The target was a DUF3421 domain-containing protein from Autobranchia: MVGWQSTNGSNIPDHAVRGGYDSDRRPLFVARASHNGEWVPGKAAYHLPGCHIPWGGEEIIKQDYEVLVFHARENGFLDWQKCHGGECPSKAFFCHPGVYPARAYYEGGLHPGKCYPPHGCAYISYGGKEISLKDYEVLYQAK

The starting design was a 64-residue minibinder: MILYYLIIFRFIDGKYKKWNPKPFNKPYKTKEEAYKAIEELKKYVKEKGIDEDDIAVLIESMEQ

A model of the two together, with the target as the first chain:
Amino acid sequence: MVGWQSTNGSNIPDHAVRGGYDSDRRPLFVARASHNGEWVPGKAAYHLPGCHIPWGGEEIIKQDYEVLVFHARENGFLDWQKCHGGECPSKAFFCHPGVYPARAYYEGGLHPGKCYPPHGCAYISYGGKEISLKDYEVLYQAK
Amino acid sequence: MILYYLIIFRFIDGKYKKWNPKPFNKPYKTKEEAYKAIEELKKYVKEKGIDEDDIAVLIESMEQ
């Protein structure tokens, strides 16, 4: 159903997967960027200069990245499962082994980021920082 | 209060494009109502002669 498509800057294809919204309601999209040899889930948007990923306590902006898009014909639909403390559904989409696209509510917005279950939380990027949150949602293919 | 929306795409000319069928272009008060709307969407597309496999749906939430 979904796949990763290369892009850069603020260029978001029409078939991109929305993953949330900024505090002013502008859409945020599910994205990932390569950083230190790993694909890290984060957020992208028409109003952001690149993919914003949470890494090492910081918000890092990558100019070249991939956005999650609807790609292959497949029966089913996408939804977000409410999770806590490192939970992840069996049908969760991988970004990198053991790292899943996630999102969390923070400061009036709903921000795409990452979940790494061994850490017991999700992370989002916000205000230059990596923010950890124990209540988050994970993207999965429902039926 | 959190409201739920159906973001619907239709596969046309080798790619998905945003599609806004009027009966489903509205907020839902619970996720259960959104799931029921997906079942109604399946019936709607069948009645229109649209291949169900051409339809992709994402449930979006937004705080009001």
């Amino acid at each position: 159903m979904v796949g990763w498509q290369s892009t850069n800057g603020s260029n978001i294809p029409d078939h991109a997967v929305r993953g949330g919204y900024d505090s002013d309601r502008r859409p945020l999209f599910v994205a990932r960027a390569s950083h230190n040899g790993e694909w890290v889930p984060g957020k992208a948007a028409y109003h952001l200069p690149g993919c914003h990923i949470p890494w090492g306590g910081e918000e890092i902006i990558k100019q070249d990245y991939e956005v999650l898009v609807f790609h292959a014909r497949e029966n089913g639909f996408l939804d977000w499962q409410k999770c806590h403390g490192g939970e992840c559904p069996s049908k969760a989409f991988f970004c990198h082994p053991g790292v899943y696209p996630a999102r969390a509510y923070y400061e009036g917005g709903l921000h795409p980021g990452k979940c790494y279950p061994p850490h017991g939380c999700a992370y989002i990027s916000y205000g230059g920082k990596e923010i950890s949150l124990k209540d988050y949602e994970v993207l999965y293919q429902a039926k | 209060m959190i409201l739920y929306y159906l973001i619907i795409f239709r596969f046309i000319d080798g790619k998905y494009k945003k599609w806004n069928p009027k009966p489903f272009n509205k907020p839902y008060k619970t996720k259960e109502e959104a799931y029921k709307a997906i079942e109604e969407l399946k019936k709607y597309v069948k009645e229109k002669g649209i291949d169900e496999d051409d339809i992709a749906v994402l449930i979006e939430s937004m705080e009001q």

The site centred on the target strand carrying F77, L78 and D79. The binder's third strand paired with the backbone of L78, while its helix covered F77 and D79. Target residues H15, F70 and R73 formed one flank, and Y21, R25, R103 and Y105 the other. All structures were computed, and every outcome reflects a model's assessment of the interface rather than a measurement.

## Trial 1: K18P

K18P tightened the binder's predicted hold relative to the starting design, and the variant became the incumbent. The lysine, in the binder's second strand, had sat close to the positive charge of target R18. Proline packed against target D14 and probably helped by removing that repulsion.

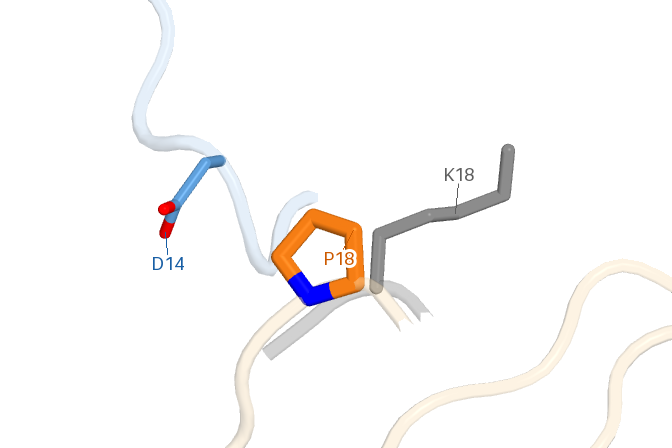
K18P beside target D14, with the old side chain in gray, the new one in orange and target residues in blue. Only one of the repeated predictions is pictured each time, with dashes for its possible hydrogen bonds; the text counts only contacts that most of the models share.

## Trial 2: D54A

With D54A included, the binder was expected to fall far short of the incumbent. This loop aspartate had formed a salt bridge with target R73. Without it, no reliable complex was modelled, suggesting that the charge pair anchored the loop.

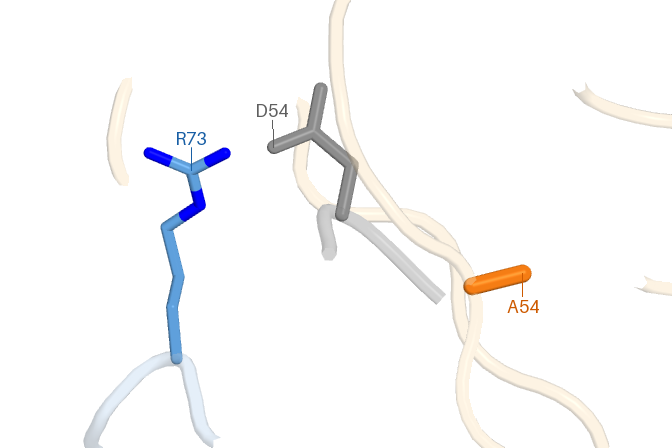
D54A, laid onto the earlier design's pose, with target R73.

## Trial 3: F9H+E63R

Following F9H+E63R, the target was predicted to be bound better than by the incumbent, and both edits were kept. In the first strand, histidine preserved the packing against target H15 and F70. In the third, arginine retained backbone hydrogen bonds to target Y21 and R25 and lay against Y105. Binder I7 also reached target R18, and binder E52 hydrogen-bonded to target N75. Neither edit could be credited alone.

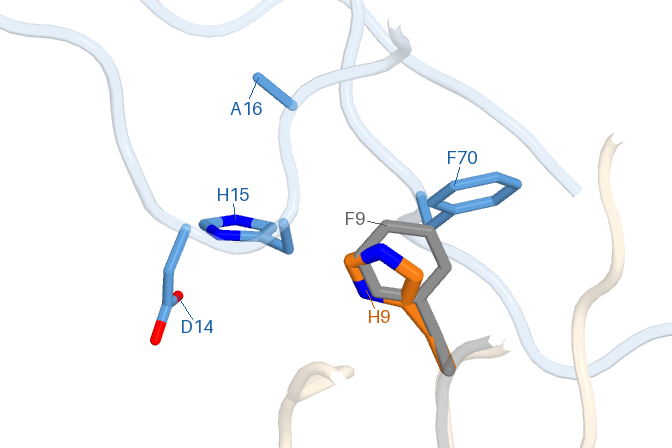
F9H with target D14, H15, A16 and F70.

## Trial 4: K15E+Y16F

Once K15E+Y16F was introduced, the modelled interaction persisted about as before, so the incumbent stayed. In the second strand, K15 had no stable partner, and glutamate only grazed target H15. Phenylalanine kept the tyrosine's contacts with target F70, H71 and R73 and added A72, while the recent contacts of binder I7 and E52 disappeared.

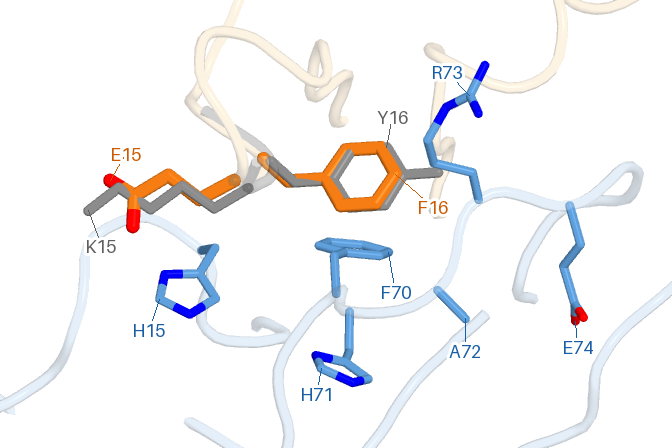
K15E+Y16F with target H15 and F70 through E74.

## Trial 5: I38K

In the I38K variant, predicted recognition of the target was far poorer than the incumbent's. The isoleucine had extended from the helix onto target F77, and with lysine the binder could not be placed confidently. A charged group probably suited this aromatic surface poorly.

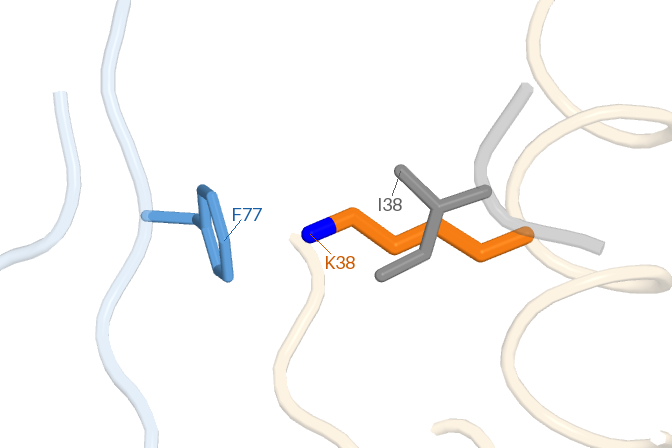
I38K with target F77.

## Trial 6: I38S

I38S left the computed hold much looser than the incumbent's. Serine scarcely reached target F77, and although binder V57 now touched that ring, binder I7 and L58 lost target R18. Together with the lysine result, this suggested that position 38 needed nonpolar bulk.

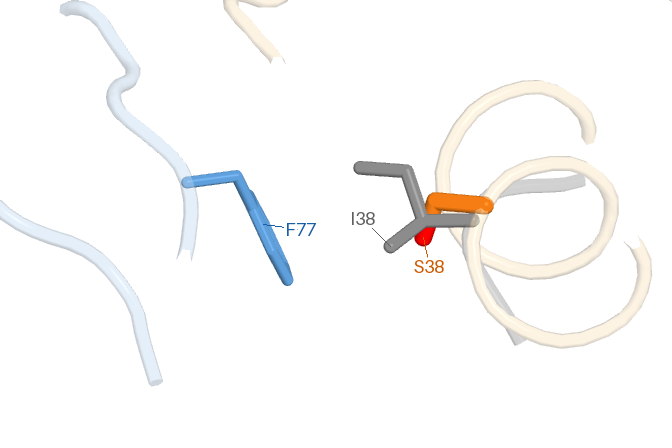
I38S with target F77.

## Trial 7: Y16N+I59K

As long as it carried Y16N+I59K, the binder was predicted to underperform the incumbent by a wide margin. Asparagine traded ring packing on target F70 and R73 for hydrogen bonds to the backbone of F70 and A72. Lysine, in the third strand, gained a salt bridge to target D79 but gave up F77. The new polar contacts apparently could not replace the lost packing, though either edit might have been responsible.

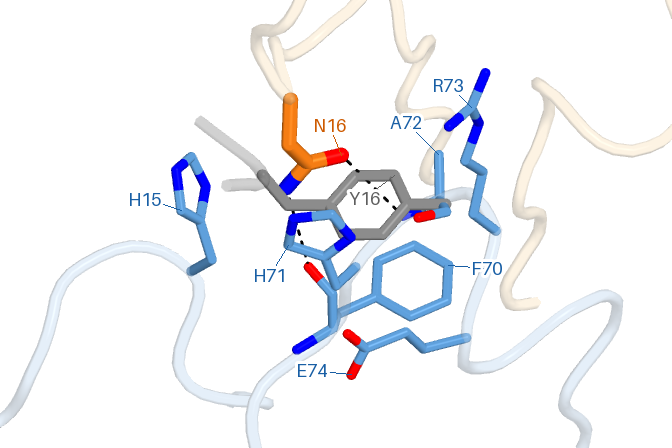
Y16N with target H15 and F70 through E74.

## Trial 8: L58Y+R63M

Following L58Y+R63M, modelled binding was far worse than the incumbent's. Binder L58 had rested on target R18 and L78, and binder R63 on target Y105. The variant gave no dependable arrangement, so its contacts could not separate the two edits.

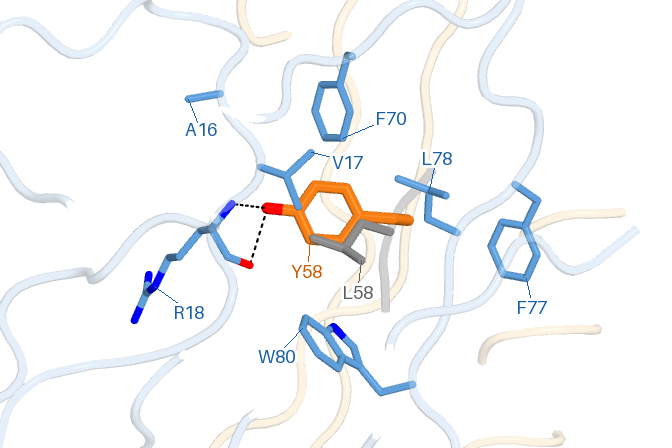
L58Y with target R18, F70, L78, W80 and their neighbours.

## Trial 9: Y16Q

Once Y16Q was introduced, the predicted interaction weakened sharply against the incumbent. Glutamine touched target H15, F70 and H71 and hydrogen-bonded to the backbone of A72, but lost R73. Binder I7, E52 and L58 also lost contacts. A flexible amide seemed a poor substitute for a broad aromatic face.

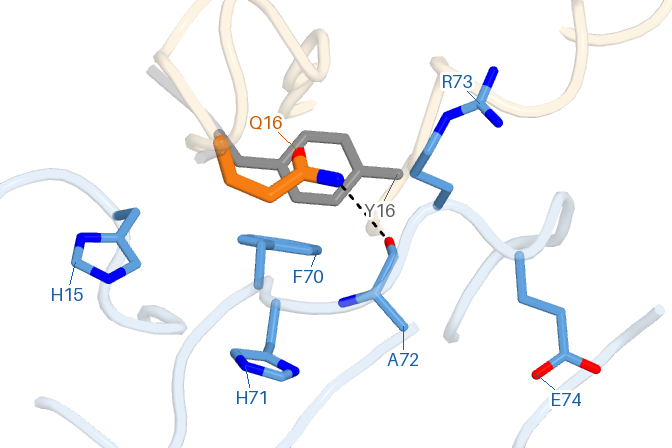
Y16Q with target H15 and F70 through E74.

## Trial 10: Y16F

In the Y16F variant, computed recognition was about level with the incumbent, which was retained. Phenylalanine covered target F70 through R73, as in trial 4, and binder I7 and E52 again lost their partners. The ring appeared to matter at position 16, and the hydroxyl much less.

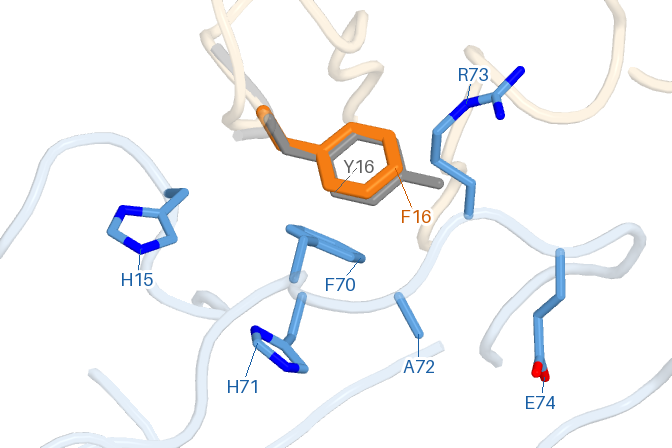
Y16F with target H15 and F70 through E74.

## Trial 11: D53K+I59V

D53K+I59V made the predicted hold tighter than the incumbent's, and both edits were carried forward. The loop aspartate had only brushed target R73, E74 and N75, whereas lysine packed against them, perhaps helped by its length and the negative charge of E74. Valine preserved the isoleucine's contacts with target F77 and D79 and its backbone pairing with L78. The contacts changed more at position 53, but neither edit was tested alone.

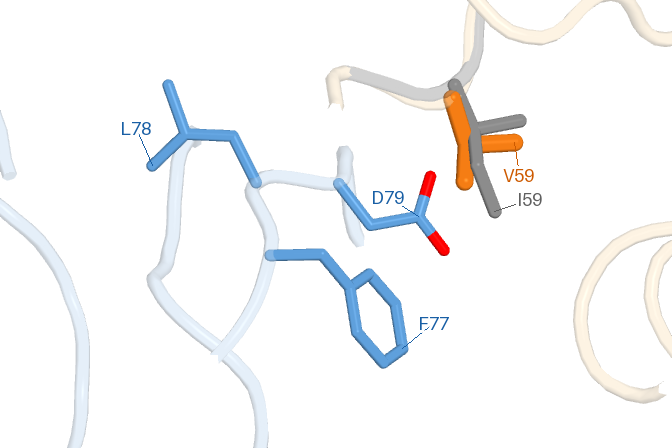
I59V with target F77, L78 and D79.

## Trial 12: Y16Q+V57L

With Y16Q+V57L included, the binder was expected to trail the new incumbent badly. Leucine kept the backbone bond to target L78 and added packing on F77, while glutamine lost target H71 and R73. Binder H9 and P18 also let go of target D14. Given trial 9, Y16Q could plausibly explain the drop, leaving the effect of V57L unknown.

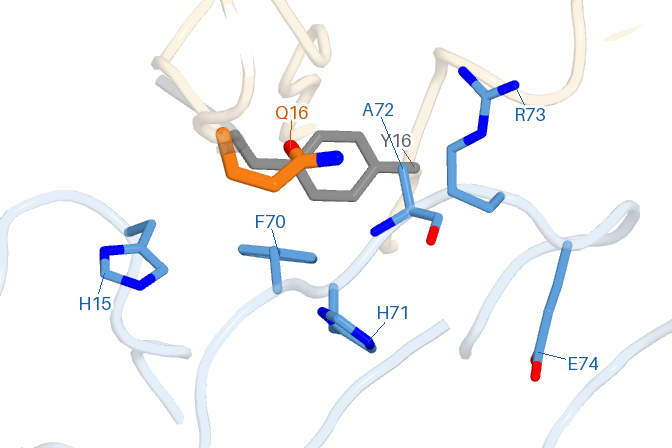
Y16Q with target H15 and F70 through E74.

## Trial 13: Y35N+Q64D

Following Y35N+Q64D, the target was predicted to be bound far less well than by the incumbent, and no convincing complex emerged. From the helix, Y35 had packed on target F77 and D79 and hydrogen-bonded to D79 and Y140. The binder's terminal Q64 had hardly met target R25, so losing the tyrosine was the likelier cause, although this was not isolated.

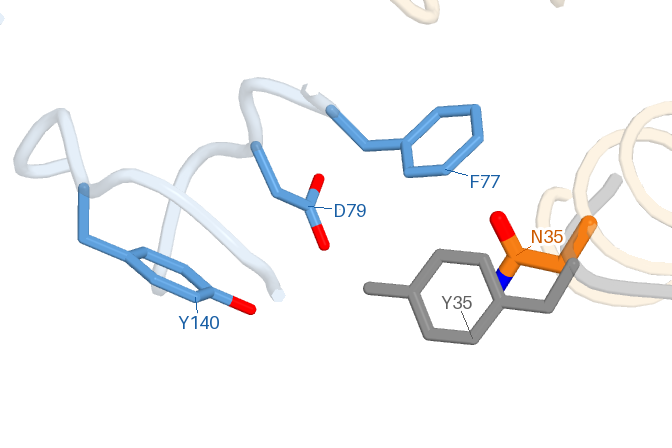
Y35N with target F77, D79 and Y140.

## Trial 14: F11Y+R63E

Once F11Y+R63E was introduced, the modelled interaction weakened relative to the incumbent. In the first strand, tyrosine lay on target R73 as phenylalanine had. Glutamate kept the backbone bonds to target Y21 and R25 but lost Y105, and binder M62 lost target R25. This was consistent with a benefit from arginine at 63, though F11Y might also have hurt.

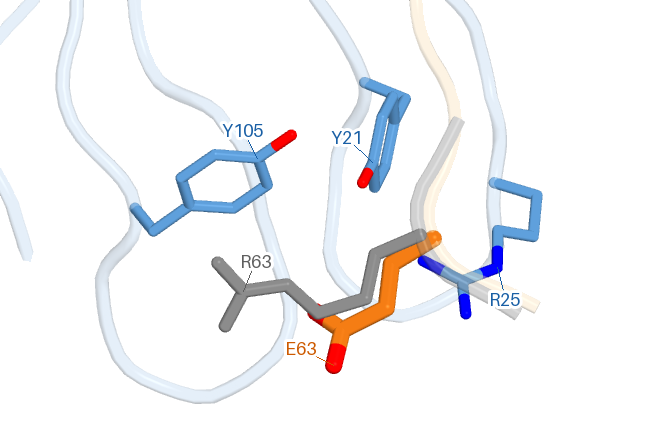
R63E with target Y21, R25 and Y105.

## Trial 15: K31Y

In the K31Y variant, predicted recognition fell far below the incumbent's, and the binder's placement became uncertain. This helix lysine had made a salt bridge to target D79 and a hydrogen bond to the backbone of W80. A bulky, neutral tyrosine presumably could not fill both roles.

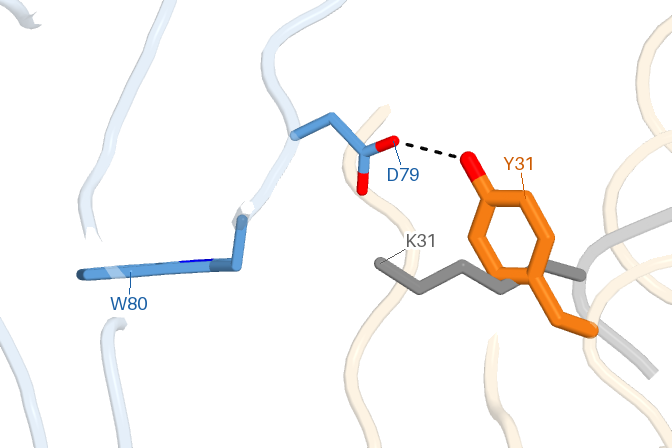
K31Y with target D79 and W80.

## Trial 16: F11Y+K53Y

F11Y+K53Y left the computed hold far looser than the incumbent's, with no trustworthy bound structure. Both original residues had contacted target R73, and the lysine also E74 and N75. Two tyrosines may have crowded that loop, or the lost charge may have mattered, but the contacts could not settle this.

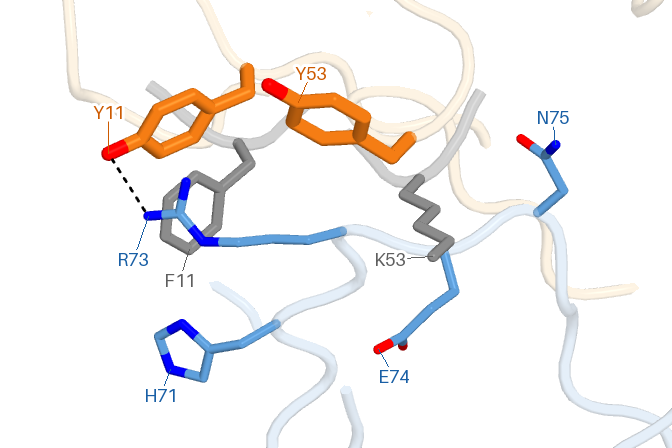
F11Y+K53Y with target H71, R73, E74 and N75.

## Trial 17: V59A

With V59A in place, the binder was expected to underperform the incumbent severely and could not be positioned reliably. Valine had packed against target F77 and D79 within the paired strand. Alanine can make the same backbone hydrogen bonds, so the missing side-chain bulk was the probable cause, perhaps along with alanine's lower preference for strands.

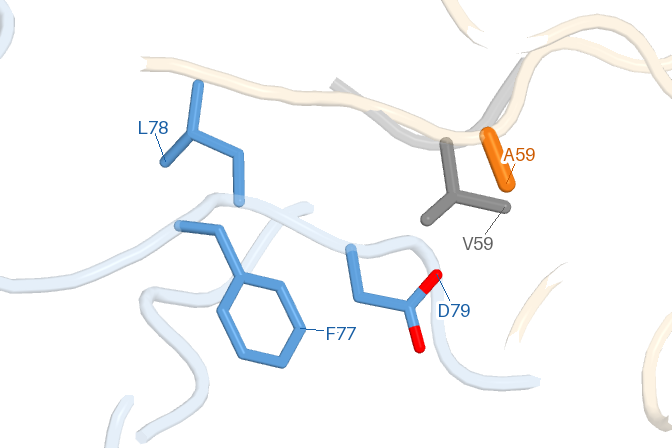
V59A with target F77, L78 and D79.

## Trial 18: L58Y

Following L58Y alone, predicted binding was far worse than the incumbent's. As in trial 8, no credible complex formed in the model, this time without R63M. Tyrosine was probably too large or too polar for the space leucine occupied against target R18 and L78.

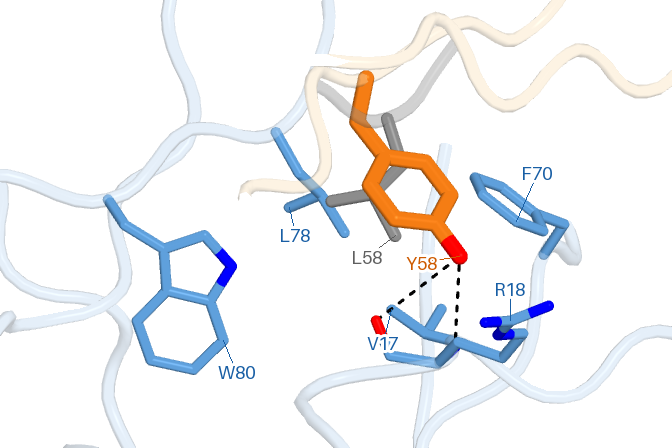
L58Y with target V17, R18, F70, L78 and W80.

## Trial 19: Y16F+E60D

Once Y16F+E60D was introduced, the predicted interaction strengthened, and the variant replaced the incumbent. Phenylalanine again added target A72. In the third strand, E60 had by now paired with target R103, whereas the shorter aspartate bridged both R18 and R103. Nearby packing shifted, and binder Y35 lost its hydrogen bond to target Y140. The earlier neutrality of Y16F pointed toward E60D, but that edit was never tried alone.

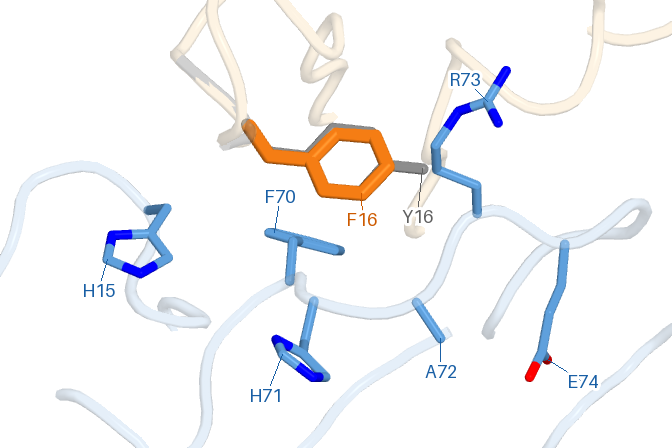
Y16F with target H15 and F70 through E74.

## The resulting design

The best design carried F9H+Y16F+K18P+D53K+I59V+E60D+E63R and had a confidently modelled interface, with predicted binding far better than at the start: MILYYLIIHRFIDGKFKPWNPKPFNKPYKTKEEAYKAIEELKKYVKEKGIDEKDIAVLVDSMRQ

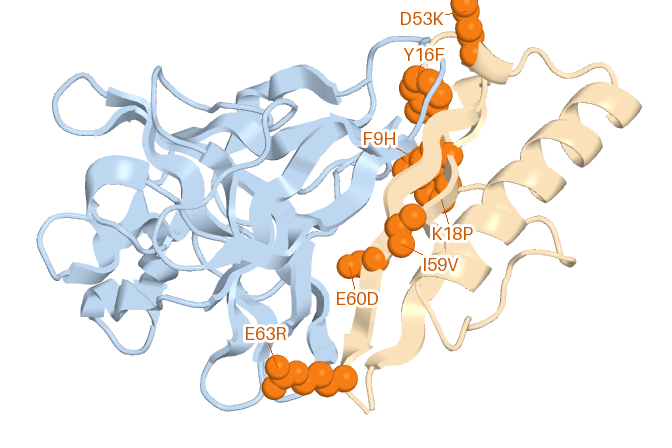
The whole final complex, with the target in pale blue, the binder in pale orange and side chains that differ from the start as orange spheres.

## What the target wanted

The predictions favored a binder strand paired with target L78 through positions 57 and 59, surrounded by well-fitted nonpolar side chains: leucine at 58, valine or isoleucine at 59, and isoleucine at 38 over target F77. Binder K31 and Y35 secured target D79 from the helix.

Around target F70 through N75, they favored an aromatic ring at binder position 16 and an aspartate at 54 facing target R73. Proline at binder position 18 did better than a lysine near target R18. Binder H9, K53, D60 and R63 belonged to improved designs, though each arrived with a second edit.

The changes to avoid, by these predictions, were shrinking 38 or 59, putting a charge against target F77, placing tyrosine at 58, swapping the ring at 16 for an amide, and removing the salt bridges of binder K31 or D54.